# A nanobody against Holliday junction resolvase

Target, Holliday junction resolvase (possibly a single domain of it): MAMRGYYGEKRRINEMRKAGWIGFRLTGTVGDLSYGADVVFLRRNPFNGEIEVRIEQIKFTSKDVYYFDKRARSEWKRLRKLSEKLKIPCYFVVYFKNKGKVVLKVNGEPPKSVRL

Starting nanobody (VHH): QVQLVESVGGLVQPGDSLRLSCAASGPDFNLPLMAWFRQVPGKEREFVSHIIFGIFTEYADSVEGRFTISRDSAKRTVYLQMNTLAPEDTAAYYCAASSPSGGRLVLRQDAYSWGQGTLVTVSS

Predicted starting complex, target first:
Amino acid sequence: MAMRGYYGEKRRINEMRKAGWIGFRLTGTVGDLSYGADVVFLRRNPFNGEIEVRIEQIKFTSKDVYYFDKRARSEWKRLRKLSEKLKIPCYFVVYFKNKGKVVLKVNGEPPKSVRL
Amino acid sequence: QVQLVESVGGLVQPGDSLRLSCAASGPDFNLPLMAWFRQVPGKEREFVSHIIFGIFTEYADSVEGRFTISRDSAKRTVYLQMNTLAPEDTAAYYCAASSPSGGRLVLRQDAYSWGQGTLVTVSS
């Protein structure tokens, strides 16, 4: 379990670095917000000097479908709270082993499942 | 409405070190960007350093290698450790904070909340 999460996060950080993003993990609680197993990505906009920011929860599955069980739905709700409070877009990114990925912007309710 | 209060600065000699702190208070503790600026009388306020999400740091060229910014989120405090101080570091130092808008950290000074400033004097 932890190894799969680590692989997914490492893979995502490497992919995003190629697109100019610096990624780092957040942990801990600040105020009423919790940071766990999330990655913050930063990229300086070369035209105006502003720093683009997004937060991602990265998942990895060996199956053809990723189901939003109780834990995943709780993580979605936490990310939704982060997005609303910080005014930062948040995403769920699901890697399917030896295939591709699905990037879901976090708003509203999670789907029941996702596939490629 | 966040309030930022800097520690007392001081009068030091060239080569000395000094550590400034800035305590954040108020109902909102979600300050992803915290920063230090400084101002010499008669000049514009200039960037010194910032820290984003308590981890990612950047420094003005004039202080890189000598100054270190850090954050203690448990105490709502940001720090500036200033080593190898020189007379050109004499300034009023201001703590600043900003929150994202539209997925961006806006670095314009009008988007920041500011402390009252604290004077650091490096004598010759």

The site centred on hydrophobic strand residues of the target, including F24, V40, L42, I51 and V53, with loop residue I88 alongside and charged R44, E50 and K87 nearby. The binder's CDR2 laid I52, F53, I55 and F56 against this surface, while its CDR3 made backbone hydrogen bonds through G103 and L105. Both chains are numbered sequentially, without an antibody scheme.

All structures and binding effects were predicted by computation, and none was measured. Each design was built on the incumbent, the best design up to that point, and compared with it.

## CDR1 and the neighbouring loops

F29L+G103K ranked far worse than the starting nanobody. Binder F29 had only grazed target V30 and G31, whereas the backbone of G103 had hydrogen-bonded to target V53 and K87. The variant could not be placed reliably. A lysine may have crowded the closely paired backbones, although its effect could not be separated from that of F29L.

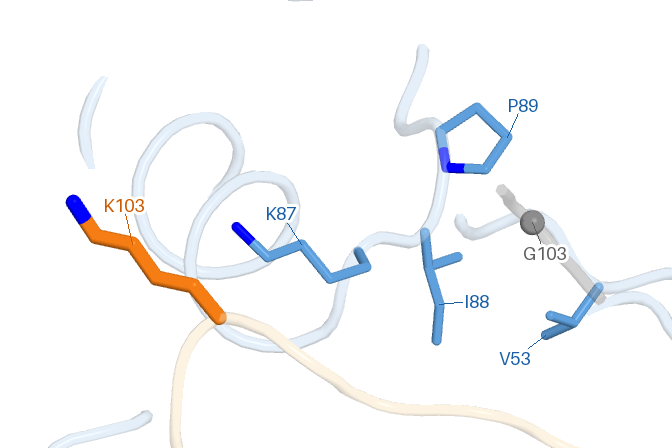
G103K laid onto the earlier pose near target V53, K87 and I88, with the old residue gray, the new one orange and target residues blue. Only one of the repeated predictions is pictured each time, with dashes for its possible hydrogen bonds; the text goes by what most predictions agree on, which may be fewer bonds.

With F29H+I52M, computed binding went down sharply. Binder I52 had rested against target L42, and F29 had lain at the fringe of the site. No dependable complex emerged. Flexible methionine may have fitted less snugly than branched isoleucine, or the more polar histidine may have unsettled CDR1.

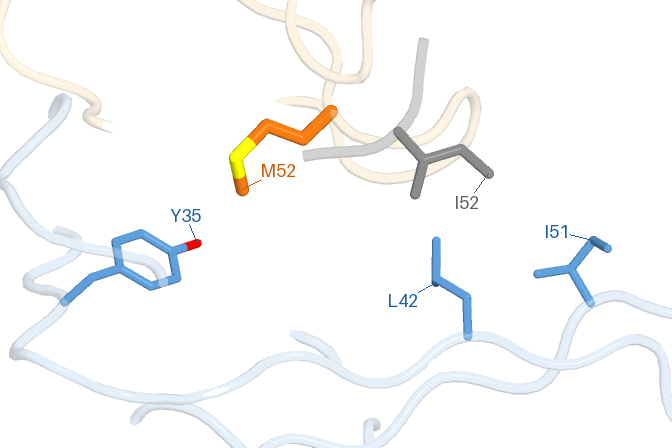
I52M beside target Y35, L42 and I51.

N30Y+I52L was also a much poorer predicted binder, so the starting nanobody remained the incumbent. Binder N30 had touched target L33 and I52 had met target L42, but the new contacts were uncertain. Leucine preserved hydrophobicity, which pointed to its different branching or the bulk of the tyrosine as possible causes.

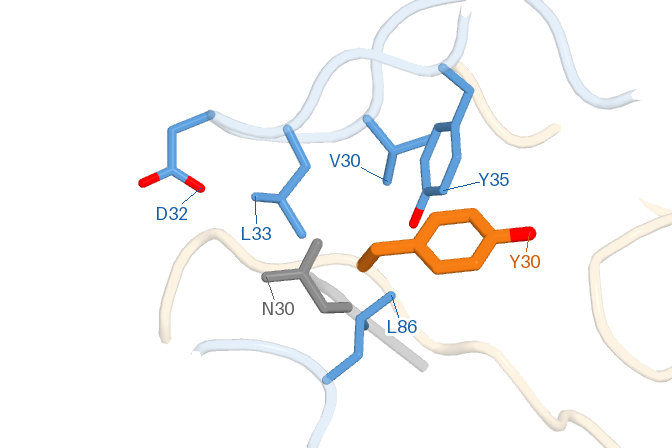
N30Y overlaid on the earlier pose near target L33, Y35 and L86.

## The CDR2 patch and the CDR3 backbone

I55V+F56Y outperformed the start in silico and became the incumbent. The smaller binder V55 still reached target F24, while Y56 kept a ring against target F24 and L42 but left I22. Elsewhere, binder G102 gained a backbone hydrogen bond to target K87, binder N30 moved from target L33 to Y35, and binder R104 stopped packing against target E50. The benefit may have come from this resettling of the loops, and neither substitution could be credited alone.

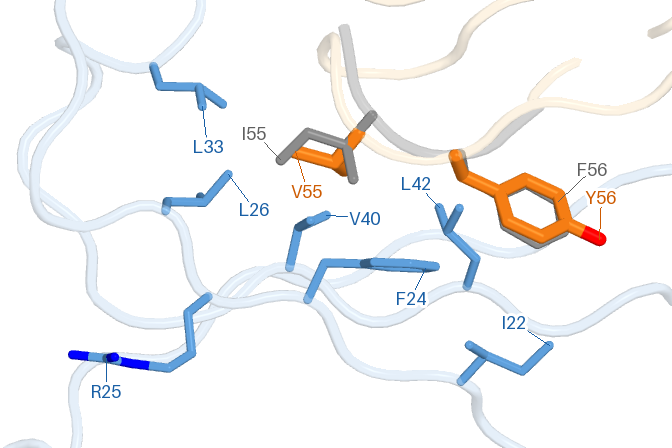
I55V+F56Y against target I22, F24, L26 and L42.

G103N+L105I underperformed the new incumbent in silico. Binder N103 kept the backbone bond to target V53 and touched P89, but lost the bond to K87. Binder I105 retained its backbone bond to target I51 and its packing against V53, yet no longer packed against I51. Both changes plausibly loosened the fit of CDR3 along the target strand.

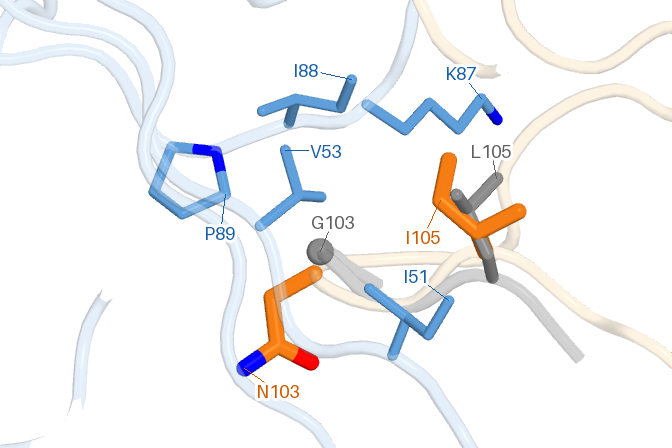
G103N+L105I with target I51, V53, K87 and P89.

Y56W+L107S was predicted to be very harmful. Binder W56 reached target I22 and I51 as well as F24 and L42, whereas S107 gave up leucine's packing on target I51 and merely brushed E50. Binder R104 gained contact with target E52, and binder R108 formed a salt bridge with target E50. These additions did not rescue the design, perhaps because hydrophobic cover from L107 mattered more or because tryptophan fitted awkwardly.

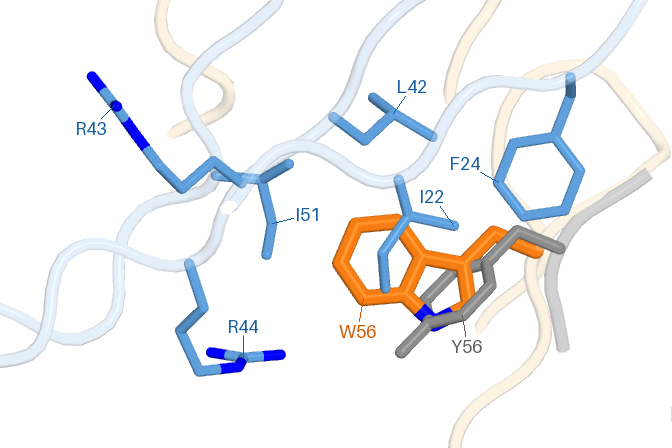
Y56W among target I22, F24, L42 and I51.

Computed binding fell steeply with F29Y+G103L. Binder position 29 stayed marginal, skimming target D32 instead of K85, while L103 lost the backbone bonds to target V53 and K87. Binder N30 picked up target K85, but binder F53 left target L42 and I88, and binder P100 also left I88. A side chain at 103 may have pushed CDR3 away and disturbed the adjacent packing.

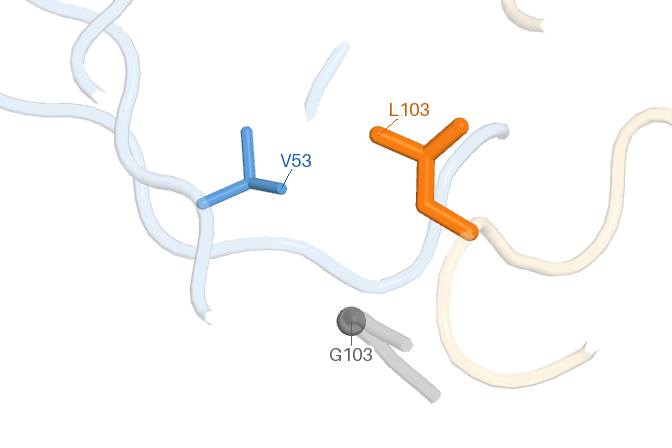
G103L near target V53, with the old binder laid onto the new pose.

## The CDR2 tip and its surroundings

G54P+R108W ranked far below the incumbent. Binder G54 had made no lasting target contact and R108 had only glanced off target E50, so the old contacts did not explain the result, and the variant had no trustworthy pose. Proline restricts the backbone and may have distorted the CDR2 turn.

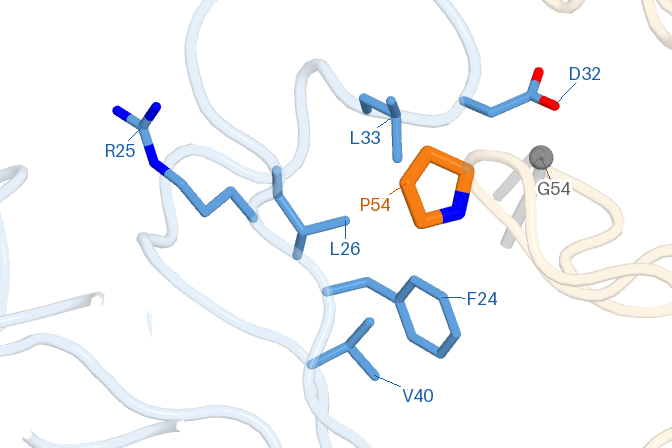
G54P superimposed on the earlier pose near target F24, L26 and L33.

P32L+Y56V made a far poorer predicted binder. In the incumbent, P32 of CDR1 had leaned on L86 in a target helix, and Y56 had covered target F24 and L42. The new arrangement was unresolved. Valine may have been too short to replace the ring, and losing proline may have relaxed CDR1.

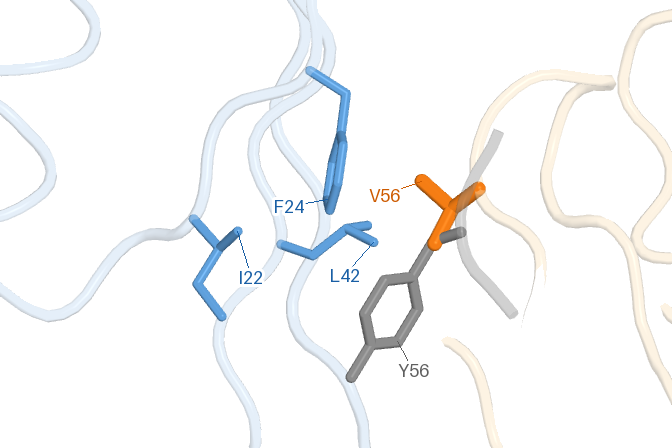
Y56V facing target I22, F24 and L42.

F53M+G103F underperformed by a wide margin in silico. Binder M53 held on to target Y35, V40 and I88 but lost L42 and V53. Binder F103 forfeited the backbone bonds and scarcely met target K87. Target I51 gained contact with binder I52 while losing binder L107. The pattern again suggested that position 103 had little room, though the methionine could have contributed.

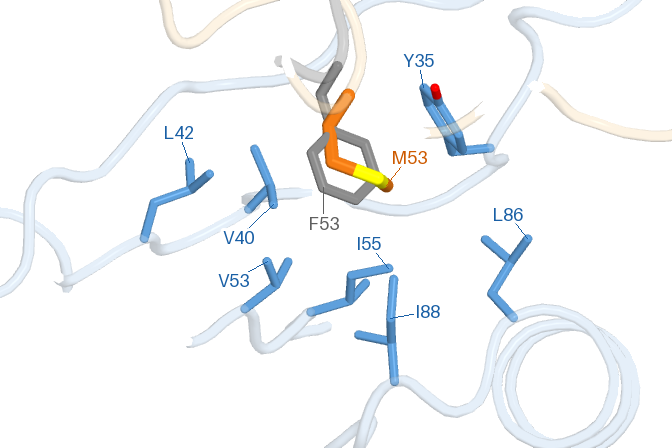
F53M among target Y35, V40, L42, V53 and I88.

F53L+G102D was predicted to be harmless, ranking about level with the incumbent, and was not carried forward. Binder L53 kept target V40 and I88 and added L33, leaving Y35, L42 and V53. Binder D102 lost glycine's backbone bond to target K87 and made only faint contacts. Binder I52 gained target I51, while binder N30 lost target Y35. Apparently neither the ring at 53 nor the bond from 102 was indispensable.

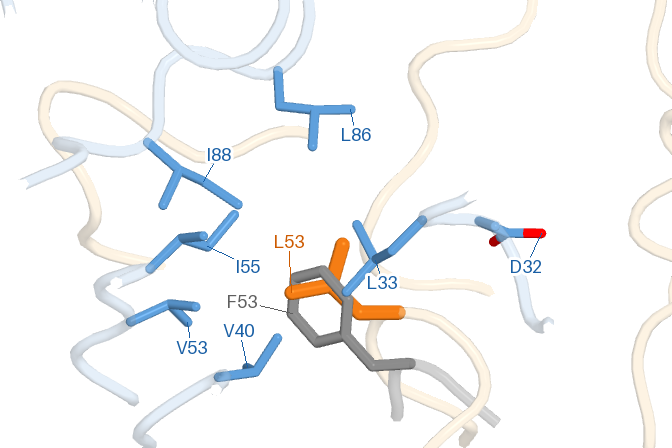
F53L with target L33, V40 and I88.

Computed binding went up with F53L+V106N, which became the incumbent, retaining I55V+F56Y. Binder L53 packed against just V40 and I88 of the target, and N106 largely withdrew from target E50, where valine had packed. New packing joined binder I52, V55 and P100 to target I51, L26 and K87, respectively. Binder N30 lost target Y35, and binder G102 lost its bond to target K87. The smaller leucine may have let its neighbours settle closer, and asparagine may have suited an exposed spot near a charge, but neither was tested alone.

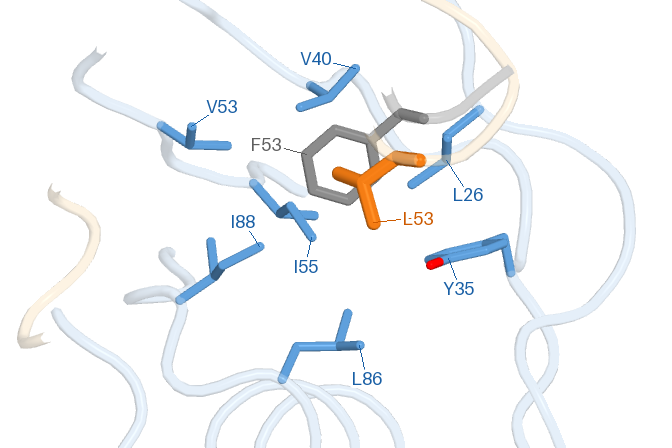
F53L surrounded by target L26, Y35, V40, V53 and I88.

Y56F+N106V, which restored two starting residues, ranked far worse than this incumbent. Binder Y56 had lain on target F24 and L42, with N106 hardly touching target E50, and the variant yielded no credible placement. The tyrosine hydroxyl, the asparagine amide or both seemed to matter, although the contacts did not show why.

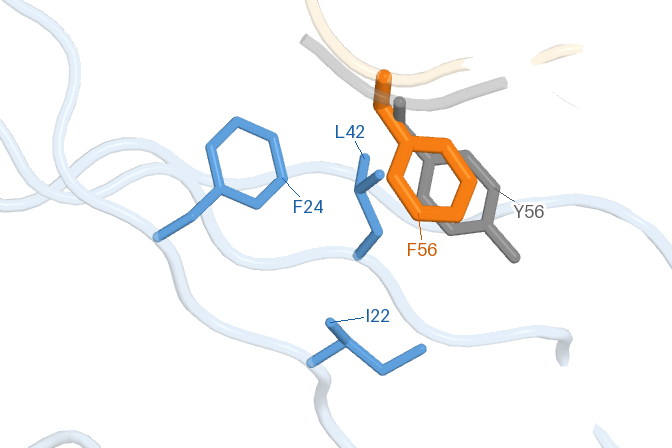
Y56F next to target I22, F24 and L42.

## The helix rim and the hydrophobic centre

N30D+G103L was predicted to do substantial harm. Binder N30 had by now settled against target L86, and G103 still paired with the backbone of target V53 and K87. With no reliable model of the variant, both a charge beside a hydrophobic residue and crowding at 103 remained plausible explanations.

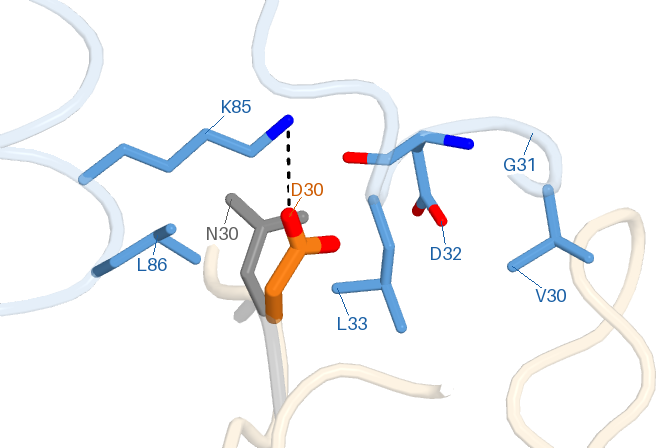
N30D near target D32, L33, K85 and L86.

L53S+R104L sent computed binding far down. Binder L53 had nestled against target V40 and I88, whereas R104 had only skimmed target E50 and I51. Where the variant sat was unclear. Placing a small polar serine in the hydrophobic centre seemed the likelier cause, though the lost arginine charge could also have mattered.

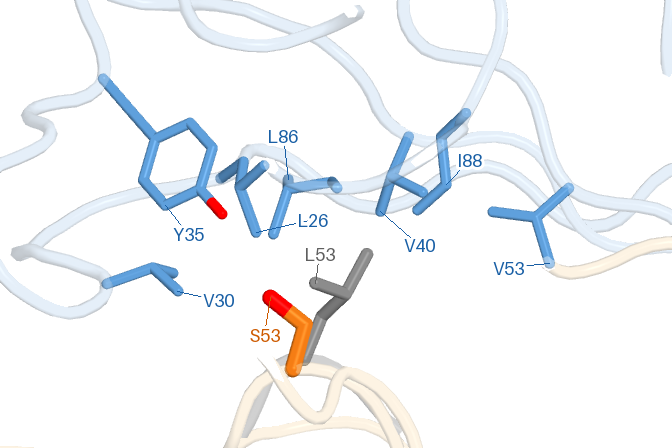
L53S laid onto the earlier pose near target V40, V53 and I88.

P32F+N106A was a poorer predicted binder than the incumbent. Binder F32 contacted target V53 in place of L86, while A106, like asparagine, stayed at the edge of target E50. Binder I52, L53 and P100 lost their packing against target I51, I88 and K87, respectively. The large ring may have intruded on the centre and displaced them.

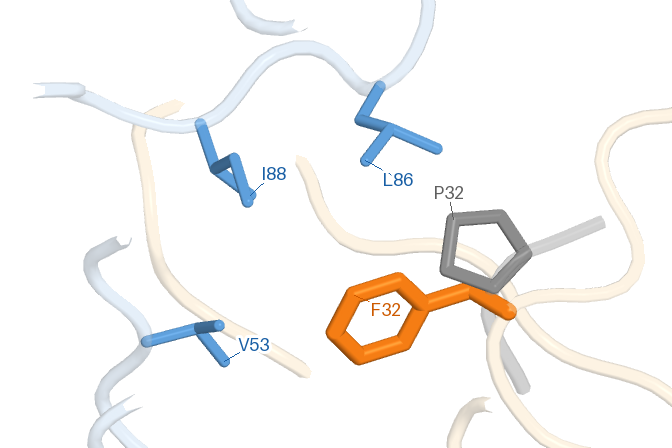
P32F with target V53, L86 and I88.

I52F+L53I underperformed heavily in silico. Binder I52 had spanned target L42 and I51, and L53 had met target V40 and I88. No convincing pose was obtained for the variant. Since both replacements were hydrophobic, the result suggested that size and branching also mattered here.

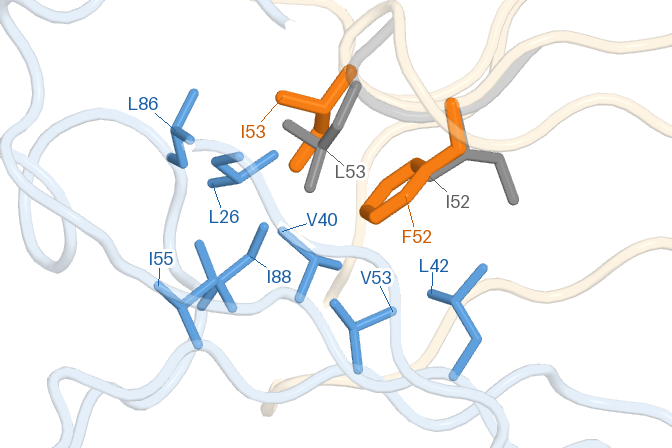
I52F+L53I among target V40, L42, V53 and I88.

## The whole interface

The best design overall carried F53L+I55V+F56Y+V106N. It ranked far better than the start, and its interface was predicted with moderate confidence.

Final nanobody: QVQLVESVGGLVQPGDSLRLSCAASGPDFNLPLMAWFRQVPGKEREFVSHIILGVYTEYADSVEGRFTISRDSAKRTVYLQMNTLAPEDTAAYYCAASSPSGGRLNLRQDAYSWGQGTLVTVSS

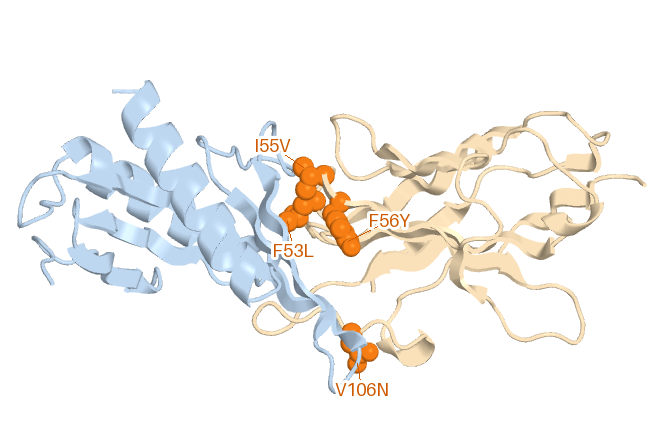
The final complex, with the target pale blue, the binder pale orange and the side chains that differ from the start as orange spheres.

The predictions favored a compact hydrophobic CDR2: isoleucine at 52 against target L42 and I51, leucine at 53 against target V40 and I88, valine at 55 against target F24 and L26, and tyrosine at 56 over target F24 and L42. Phenylalanine was also workable at 53. In CDR3 they favored glycine at 103, bonded to the backbone of target V53 and K87, leucines at 105 and 107 covering target I51, and, in combination with L53, a polar asparagine at 106.

Around this centre, binder N30 and P32 rested on target L86, and binder P100 on target K87 and I88. Salt bridges linked binder D28 to target K85 and binder E58 to target R44, though neither was probed by substitution.

The most consistent warning was against a side chain at binder position 103, since every design with one ranked worse. The predictions also disfavored designs that replaced binder F29, N30, P32 or I52, put serine at 53 or 107, introduced proline at 54, or exchanged the tyrosine at 56. Because substitutions always came in pairs, these preferences were inferences, but together they pointed to closely fitted hydrophobic side chains and an unobstructed CDR3 backbone.